The target is a bacterial RNase H type-1 domain-containing protein.

Target sequence: MNFTQKTLILNLFTDGGSRGNPGPAGYGFVVYDVTNPSTTDSAKEGLPADRHGAGIVLEKCGKYLGTQTNNQAEYEGLEAGVTWVLEHHPESELNIFMDSLLIVNQIKGVYRVKHPMLTPYHRRIMAILRQISKYSIQHVRREYNTVADSLANIAMDNKLIG

Starting minibinder sequence: QNVFENVDLSNPDDRGEFVKALVFFRAQPDKEEGEAIMDLLREQYGEELAAAIRREVEAAYRAQ

Computed backbone of the complex, before any changes:
Amino acid sequence: MNFTQKTLILNLFTDGGSRGNPGPAGYGFVVYDVTNPSTTDSAKEGLPADRHGAGIVLEKCGKYLGTQTNNQAEYEGLEAGVTWVLEHHPESELNIFMDSLLIVNQIKGVYRVKHPMLTPYHRRIMAILRQISKYSIQHVRREYNTVADSLANIAMDNKLIG
Amino acid sequence: QNVFENVDLSNPDDRGEFVKALVFFRAQPDKEEGEAIMDLLREQYGEELAAAIRREVEAAYRAQ
């Protein structure tokens, strides 16, 4: 007999970028638990933001990717983020936020994915998302994606300095 | 119509992301999807805005 538990609601923010296109690249993602809305007031005023007060942080990750295009880095970050959610919280309701309109619309099916370098990412990500209980994805403006952006930049800076 | 969902072309960030998507399609061997989006843009927002966005796309494409 299972006790009824409130469904875990997660907000995943991802960002990826390169310095040059292609160039040294990195990604970042952050996962917030937003199940208890008393700590998440930003949804009332529009799109959620990855900032202080956005929820309880479950994971932050940044990674240097070597030389990639901007779009490859964006897909790398998205794949890393949804993989983490699948491994840790497959029963969650997952809300995904990115500041790349192209990637968001490719995942939503609004844009077709034909580019050979991006199709494998798209296929793997769609396979992961099918295994998660429920998901949504939407575009957010860059000022609402600053933590993921910072994680990507820190990862690139650490590699290039170090 | 679905192409313009959640896109406010008067907002610089939204316009910038829209232009970046069109640059990606401009770079593909098959131009069909990019031109279809430009046709929808022209139909929904008029020739003047569509021409301005095409100029932005071409400038950004040449800059990469």
């Amino acid at each position: 007999m299972n006790f009824t538990q409130k469904t875990l609601i997660l907000n995943l923010f991802t960002d990826g970028g390169s310095r040059g296109n292609p160039g040294p690249a990195g990604y970042g993602f952050v996962v917030y638990d937003v199940t208890n809305p008393s700590t998440t007031d930003s949804a009332k005023e529009g799109l959620p933001a990855d900032r202080h007060g956005a929820g309880i942080v479950l994971e932050k990750c940044g990674k240097y990717l070597g030389t990639q295009t901007n779009n490859q880095a964006e897909y790398e970050g998205l794949e890393a983020g949804v993989t983490w959610v699948l491994e840790h919280h497959p029963e969650s309701e997952l809300n995904i936020f990115m500041d790349s309109l192209l990637i968001v619309n490719q995942i939503k099916g609004v844009y077709r994915v034909k580019h050979p370098m991006l199709t494998p990412y798209h296929r793997r990500i769609m396979a992961i998302l099918r295994q998660i209980s429920k998901y949504s994805i939407q575009h957010v403006r860059r000022e609402y994606n600053t933590v993921a952006d910072s994680l990507a930049n820190i990862a690139m800076d650490n590699k290039l300095i170090g | 119509q679905n192409v313009f969902e959640n896109v406010d072309l008067s907002n610089p960030d939204d316009r910038g992301e829209f232009v970046k998507a069109l640059v990606f399609f401009r770079a593909q061997p098959d131009k069909e999807e990019g031109e279809a989006i430009m046709d929808l843009l022209r139909e929904q927002y008029g020739e003047e805005l569509a021409a301005a966005i095409r100029r932005e796309v071409e400038a950004a494409y040449r800059a990469q």

All structures and outcomes here are computed predictions, plausible but never measured.

## Mutant 1: F24E

Problem: F24, in the binder's first helix, rests against target L102, H115 and L118. What happens when F24E replaces its ring with an acid?

Solution: Predicted binding is reduced, and the starting design is kept. The model cannot place the mutant reliably. A charged group probably suits the two leucines poorly, since it must shed water to sit between them.

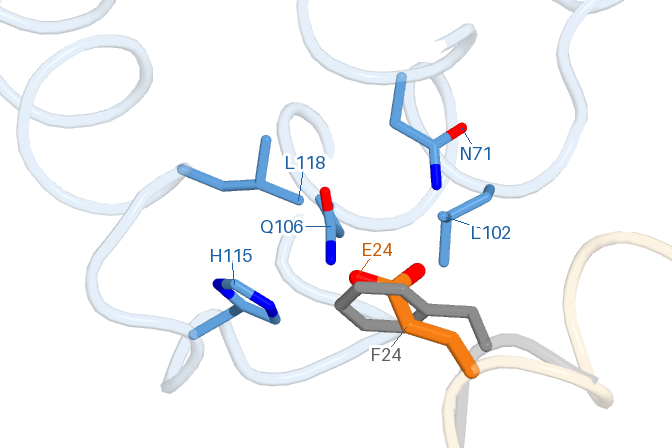
F24E laid onto the earlier pose near target L102, H115 and L118, with the old side chain gray, the new one orange and target residues blue. In every panel, a dashed line is a polar contact in that particular model; only those that persist from model to model count as bonds in the text.

## Mutant 2: F24M/F25L

Problem: Binder F24 and F25 share target L102, and F25 also touches target Y111. Can F24M/F25L do the same job without rings?

Solution: The pair is predicted to be damaging, with no dependable bound structure. Both replacements are hydrophobic, so shape may matter as well as greasiness, though either mutation could be responsible.

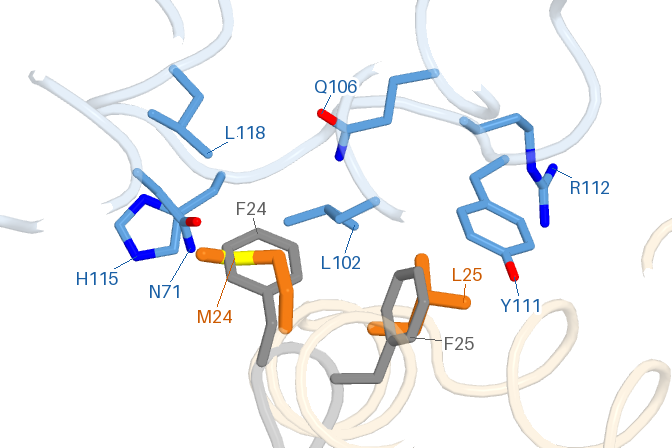
F24M/F25L beside target L102, Y111, H115 and L118.

## Mutant 3: D13Y/Q28Y

Problem: Binder D13 lies near the like-charged target E143, while binder Q28 grazes target H115. What does D13Y/Q28Y do?

Solution: Predicted binding is sharply reduced, and the binder's placement becomes uncertain. Any relief from charge repulsion may be outweighed by the difficulty of fitting one or both bulky rings.

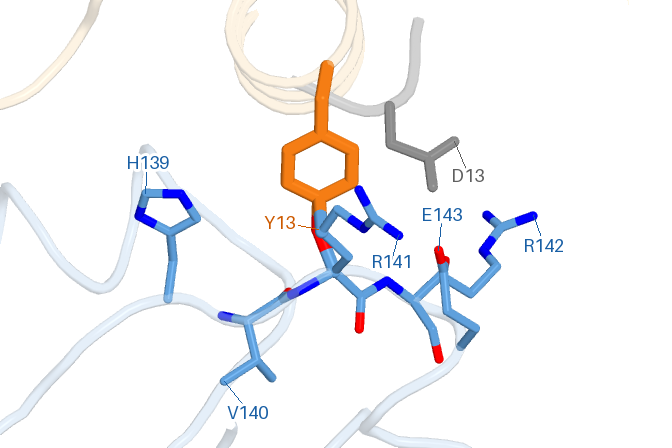
D13Y near target R141, R142 and E143.

## Mutant 4: D30W

Problem: D30, in a binder loop, forms a salt bridge with target K114. How does D30W fare?

Solution: This mutation is predicted to be damaging. No trustworthy pose emerges, but tryptophan cannot form a salt bridge, and losing that charge pair is a plausible cause.

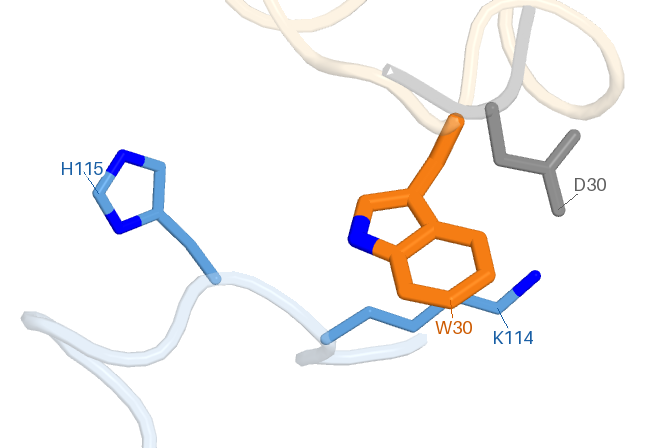
D30W beside target K114 and H115.

## Mutant 5: V3W

Problem: V3, near the binder's N-terminus, leans on target V110. Does the much larger side chain of V3W make a difference?

Solution: Predicted binding is essentially unchanged, so the starting design stays. W3 touches target V110 and Y111 and hydrogen bonds to the V110 backbone, while binder D13 gains contact with target R141. The contacts alone do not explain why these additions bring no benefit.

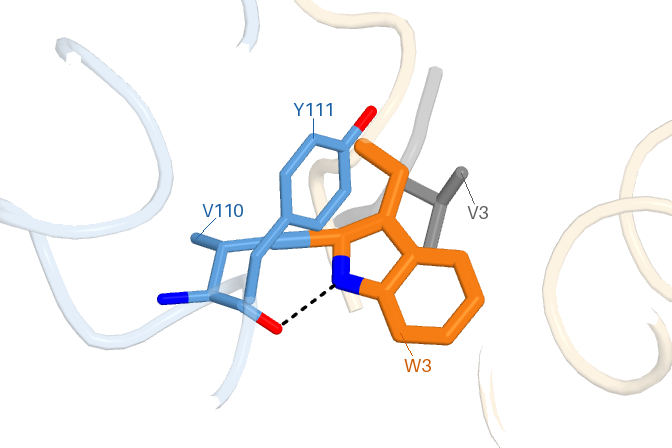
V3W with target V110 and Y111.

## Mutant 6: N2Y/F18Q

Problem: Binder N2 only brushes target V110, whereas F18, in the binder's first helix, sits against target L101. What follows from N2Y/F18Q?

Solution: The combination is predicted to be severely damaging and leaves the pose unresolved. Polar glutamine is probably a poor partner for L101, although the tyrosine may contribute too.

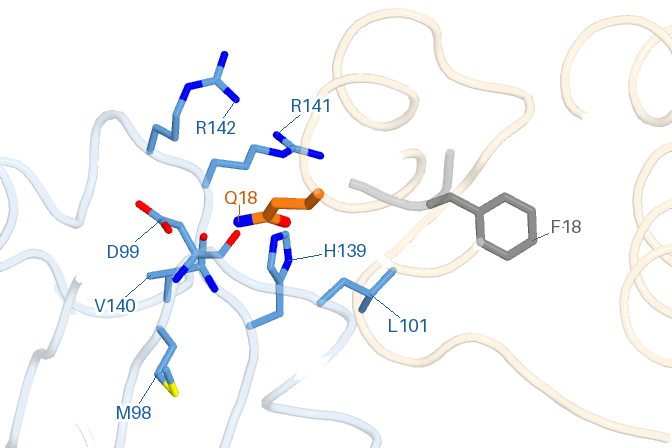
F18Q superimposed on the earlier pose, near target D99, L101 and R141.

## Mutant 7: D14Y/F25V

Problem: In the binder's first helix, D14 makes a salt bridge with target R141, and F25 contacts target L102 and Y111. How does D14Y/F25V compare?

Solution: Predicted binding is greatly reduced, and the model settles on no clear complex. The mutant gives up both a charge pair and much of a hydrophobic side chain, and either loss could account for the result.

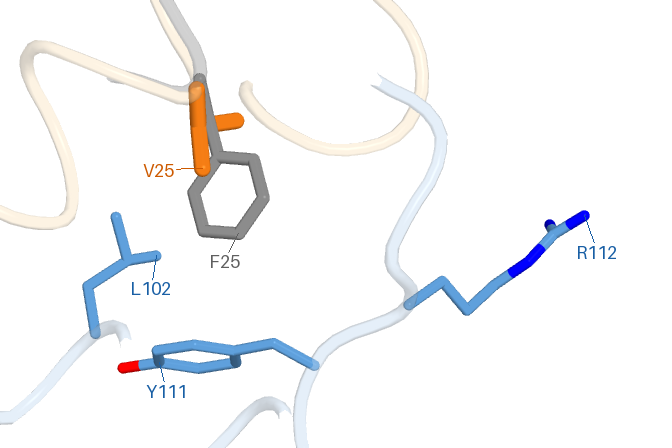
F25V laid onto the earlier pose beside target L102, Y111 and R112.

## Mutant 8: V3S/F25W

Problem: Binder V3 touches target V110, and binder F25 meets target L102 and Y111. What if V3S/F25W shrinks the first and enlarges the second?

Solution: This is predicted to be highly damaging, with no reliable placement. Tryptophan may be too large for the site, or serine may give up useful hydrophobic contact.

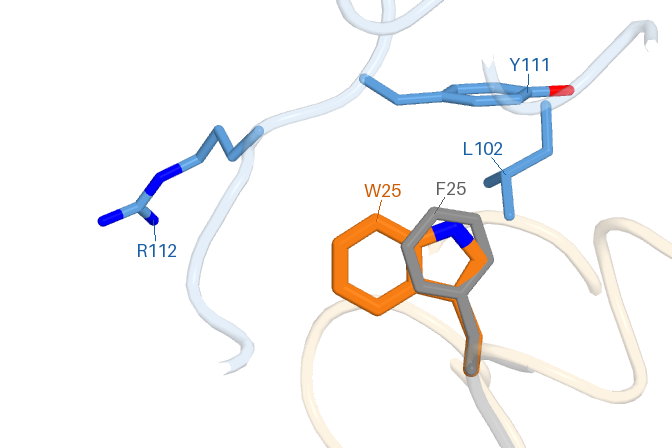
F25W overlaid on the earlier pose with target L102, Y111 and R112.

## Mutant 9: N2W/F24M

Problem: Binder N2 scarcely reaches target V110, while binder F24 covers target L102, H115 and L118. What comes of adding one ring and removing another with N2W/F24M?

Solution: Predicted binding is strongly reduced, and the bound arrangement is uncertain. Flexible methionine may be a poor substitute for a flat ring, but both here and in mutant 2 it comes with a second mutation.

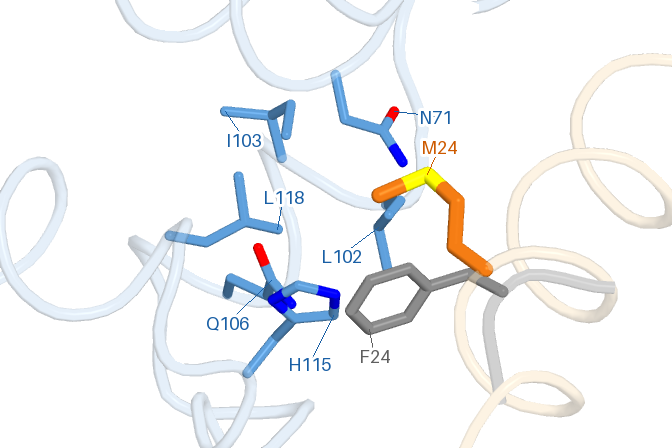
F24M placed on the earlier pose among target L102, H115 and L118.

## Mutant 10: E17Y/E33I

Problem: Two binder glutamates hydrogen bond to the target backbone, E17 in the first helix to L101 and E33 in the second to R112. What is the effect of E17Y/E33I?

Solution: Together they are predicted to be very damaging, and no convincing pose is found. Lost hydrogen bonds are a likely reason, since isoleucine has no polar side-chain atoms and tyrosine holds its hydroxyl at a different reach.

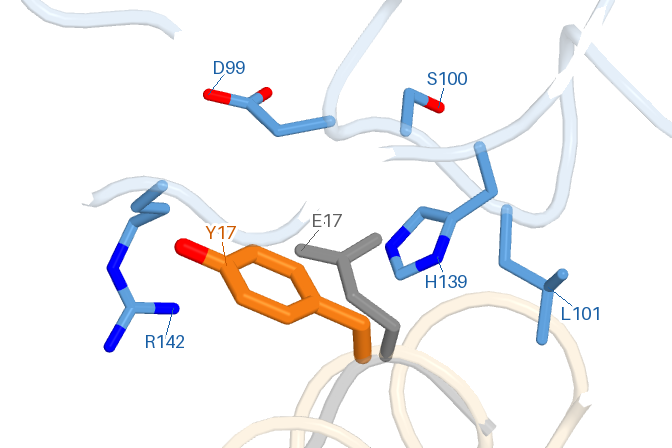
E17Y laid onto the earlier pose near target S100, L101 and R142.

## Mutant 11: V7F/E33L

Problem: Binder loop residue V7 contacts target L101, and binder E33 bonds to the backbone of target R112. How does the more hydrophobic V7F/E33L perform?

Solution: Predicted binding is much reduced, without a dependable structure to inspect. Leucine cannot supply the side-chain hydrogen bond, and phenylalanine might crowd L101. The starting design remains the best design so far.

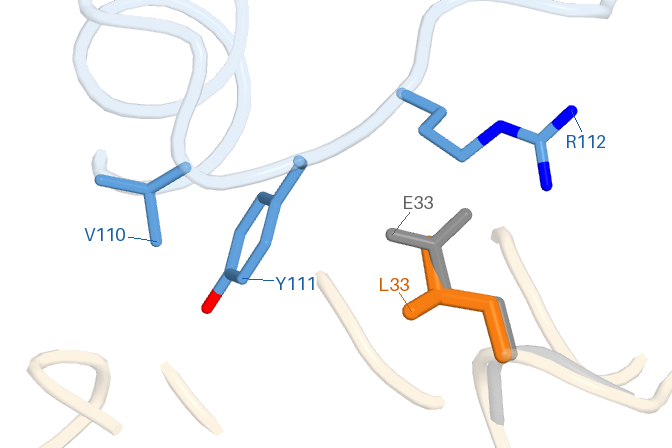
E33L superimposed on the earlier pose beside target V110, Y111 and R112.

## Mutant 12: E33Q

Problem: Binder E33 uses a charged side chain to reach the backbone of target R112. What happens when E33Q substitutes a neutral amide of similar size?

Solution: Predicted binding is greatly improved, and E33Q is carried forward. Q33 retains a hydrogen bond to the R112 backbone and also nestles against target Y111 and R112. Glutamate showed no salt bridge here despite the nearby arginine, so it may have paid for partly burying a charge with little return. Glutamine can hydrogen bond without that cost.

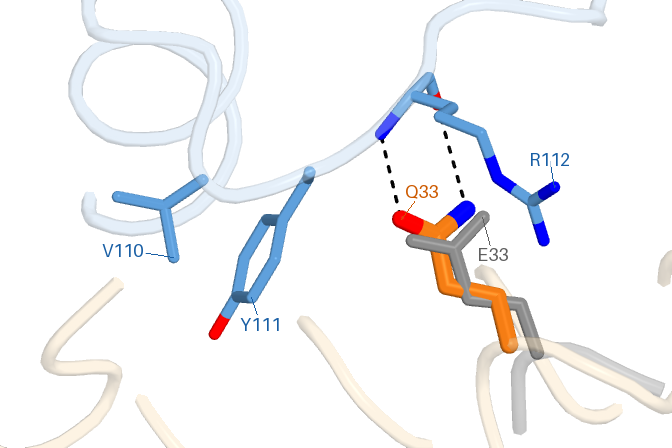
E33Q with target V110, Y111 and R112.

## Mutant 13: F18E/F24L

Problem: Binder F18 lies against target L101, and binder F24 against target L102, H115 and L118. With Q33 in place, what does F18E/F24L do?

Solution: It is predicted to be severely damaging, and the model loses confidence in the pose. An acid beside L101 and a smaller side chain over L102 could each weaken the hydrophobic core of the interface.

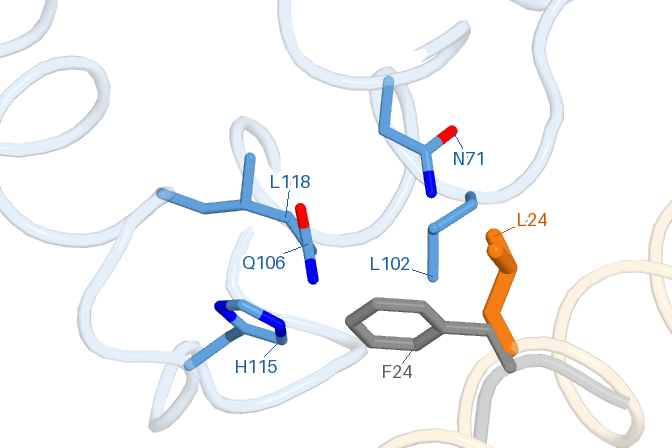
F24L overlaid on the earlier pose near target L102, H115 and L118.

## Mutant 14: N11H/K31N

Problem: In the binder's loops, N11 touches target R141, while K31 has no lasting target contact. How does N11H/K31N fare?

Solution: The pair is predicted to be advantageous and joins E33Q in the best design so far. H11 keeps the R141 contact and adds a hydrogen bond, while binder A21 regains its starting contact with target Y111. The new bond is a plausible explanation, but removing a positive charge from a loop near target K114 could also help.

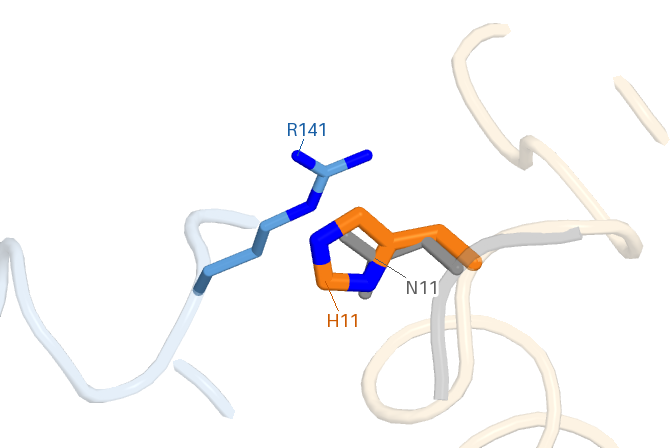
N11H beside target R141.

## Mutant 15: H11R/F18Y

Problem: Binder H11 now hydrogen bonds to target R141, and binder F18 still meets target L101. What does H11R/F18Y change?

Solution: Predicted binding is sharply reduced. R11 forms a salt bridge with target E143 and still touches R141, but the hydrogen bond is gone and two positive charges now sit together. Y18 stays on L101, while binder A21 loses target Y111. Charge repulsion or an awkwardly buried hydroxyl may outweigh the new salt bridge.

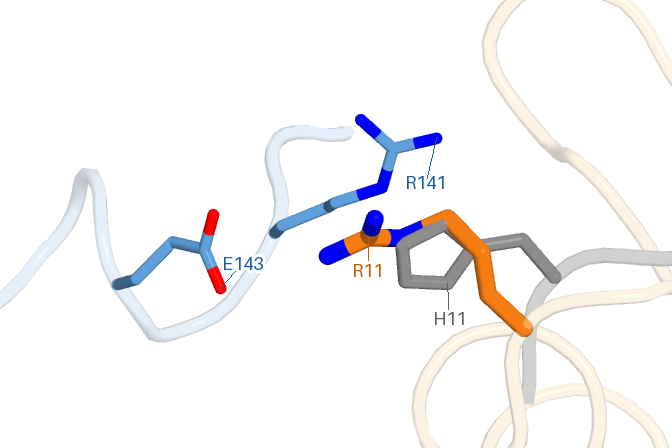
H11R with target R141 and E143.

## Mutant 16: E5L/F18W

Problem: Binder loop residue E5 makes a salt bridge with target K108, and binder F18 presses on target L101. What results from E5L/F18W?

Solution: These mutations are predicted to be highly damaging, leaving no well-defined complex. Leucine removes the charge pair, and tryptophan may not fit where phenylalanine does. Their effects cannot be separated.

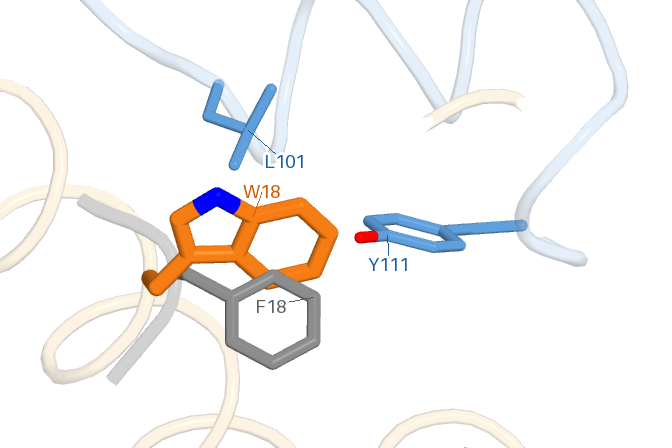
F18W near target L101 and Y111.

## Mutant 17: V7L/Q28E

Problem: Binder V7 touches target L101, and binder Q28 now rests on target H115. What do the two conservative loop mutations V7L/Q28E do?

Solution: Predicted binding is improved, and both are carried forward. L7 keeps the L101 contact, while E28 lies against target K114. Elsewhere, binder E32 gains a salt bridge with target R112, and binder Q33 loses contact with target Y111. Leucine may fill the space by L101 more fully, and an acid may suit the positive surface around K114, but neither mutation is tested alone.

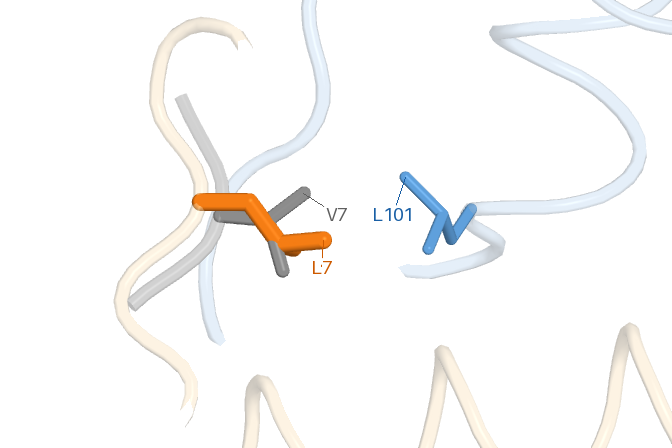
V7L beside target L101.

## Mutant 18: A21M/A51Q

Problem: A21, in the binder's first helix, tucks against target L102 and Y111, while A51 in its third helix makes no consistent target contact. How does A21M/A51Q compare?

Solution: The pair is predicted to be damaging and is not kept. M21 reaches target L101 as well as L102 and Y111, and Q51 stays off the interface. Methionine may overfill a snug site despite its extra contact, although an effect of Q51 on the binder itself is also possible.

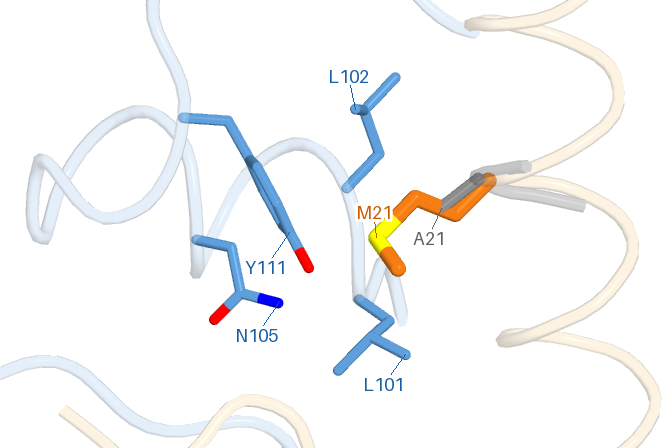
A21M among target L101, L102, N105 and Y111.

## Mutant 19: K20D/F24I

Problem: Binder K20 sits near the like-charged target R142, and binder F24 spans target L102, H115 and L118. What happens with K20D/F24I?

Solution: Predicted binding is reduced. D20 removes the repulsion but finds no stable partner, and I24 only skims target N71 and L102. The lost ring contacts are the likelier cause, though the charge reversal may play a part.

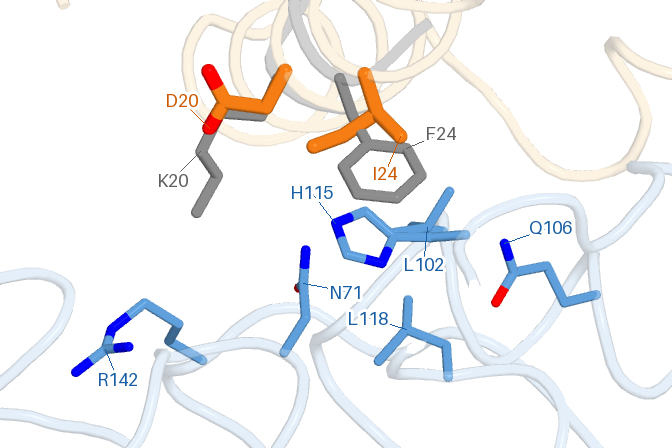
K20D/F24I with target N71, L102, H115, L118 and R142.

## What the target wants

The best design overall is mutant 17, which carries V7L/N11H/Q28E/K31N/E33Q. Its predicted binding is greatly improved over the start, and its interface is modelled with confidence.

Final sequence: QNVFENLDLSHPDDRGEFVKALVFFRAEPDNEQGEAIMDLLREQYGEELAAAIRREVEAAYRAQ

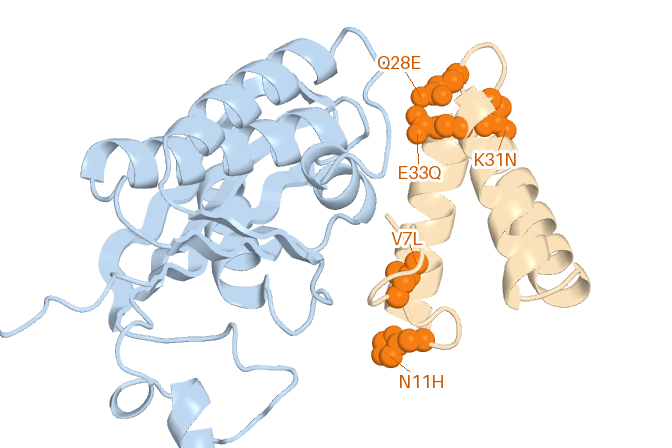
The final complex, with the target pale blue, the binder pale orange and the side chains that differ from the start as orange spheres.

The predictions favor a closely fitted hydrophobic center. Binder L7 and F18 cover target L101, binder A21 and F25 meet target L102 and Y111, and binder I37 adds to the Y111 contact. Binder F24 spans target L102, H115 and L118. Phenylalanine is preferred at binder positions 18, 24 and 25, and a small side chain at 21, although most of that evidence comes from paired mutations.

Around this center, the predictions favor well-matched polar groups. The clearest case is neutral glutamine at binder position 33, bonded to the backbone of target R112. Binder H11 and D14 engage target R141, binder E17 reaches target R142 and the L101 backbone, and binder E28 and E32 face target K114 and R112 respectively.

The predictions argue against putting an acid in the hydrophobic center, resizing its rings, or trading salt bridges and hydrogen bonds for hydrophobic bulk. Extra contact is not enough on its own: a large ring at binder position 3 touches more of the target, yet is predicted only to be tolerated.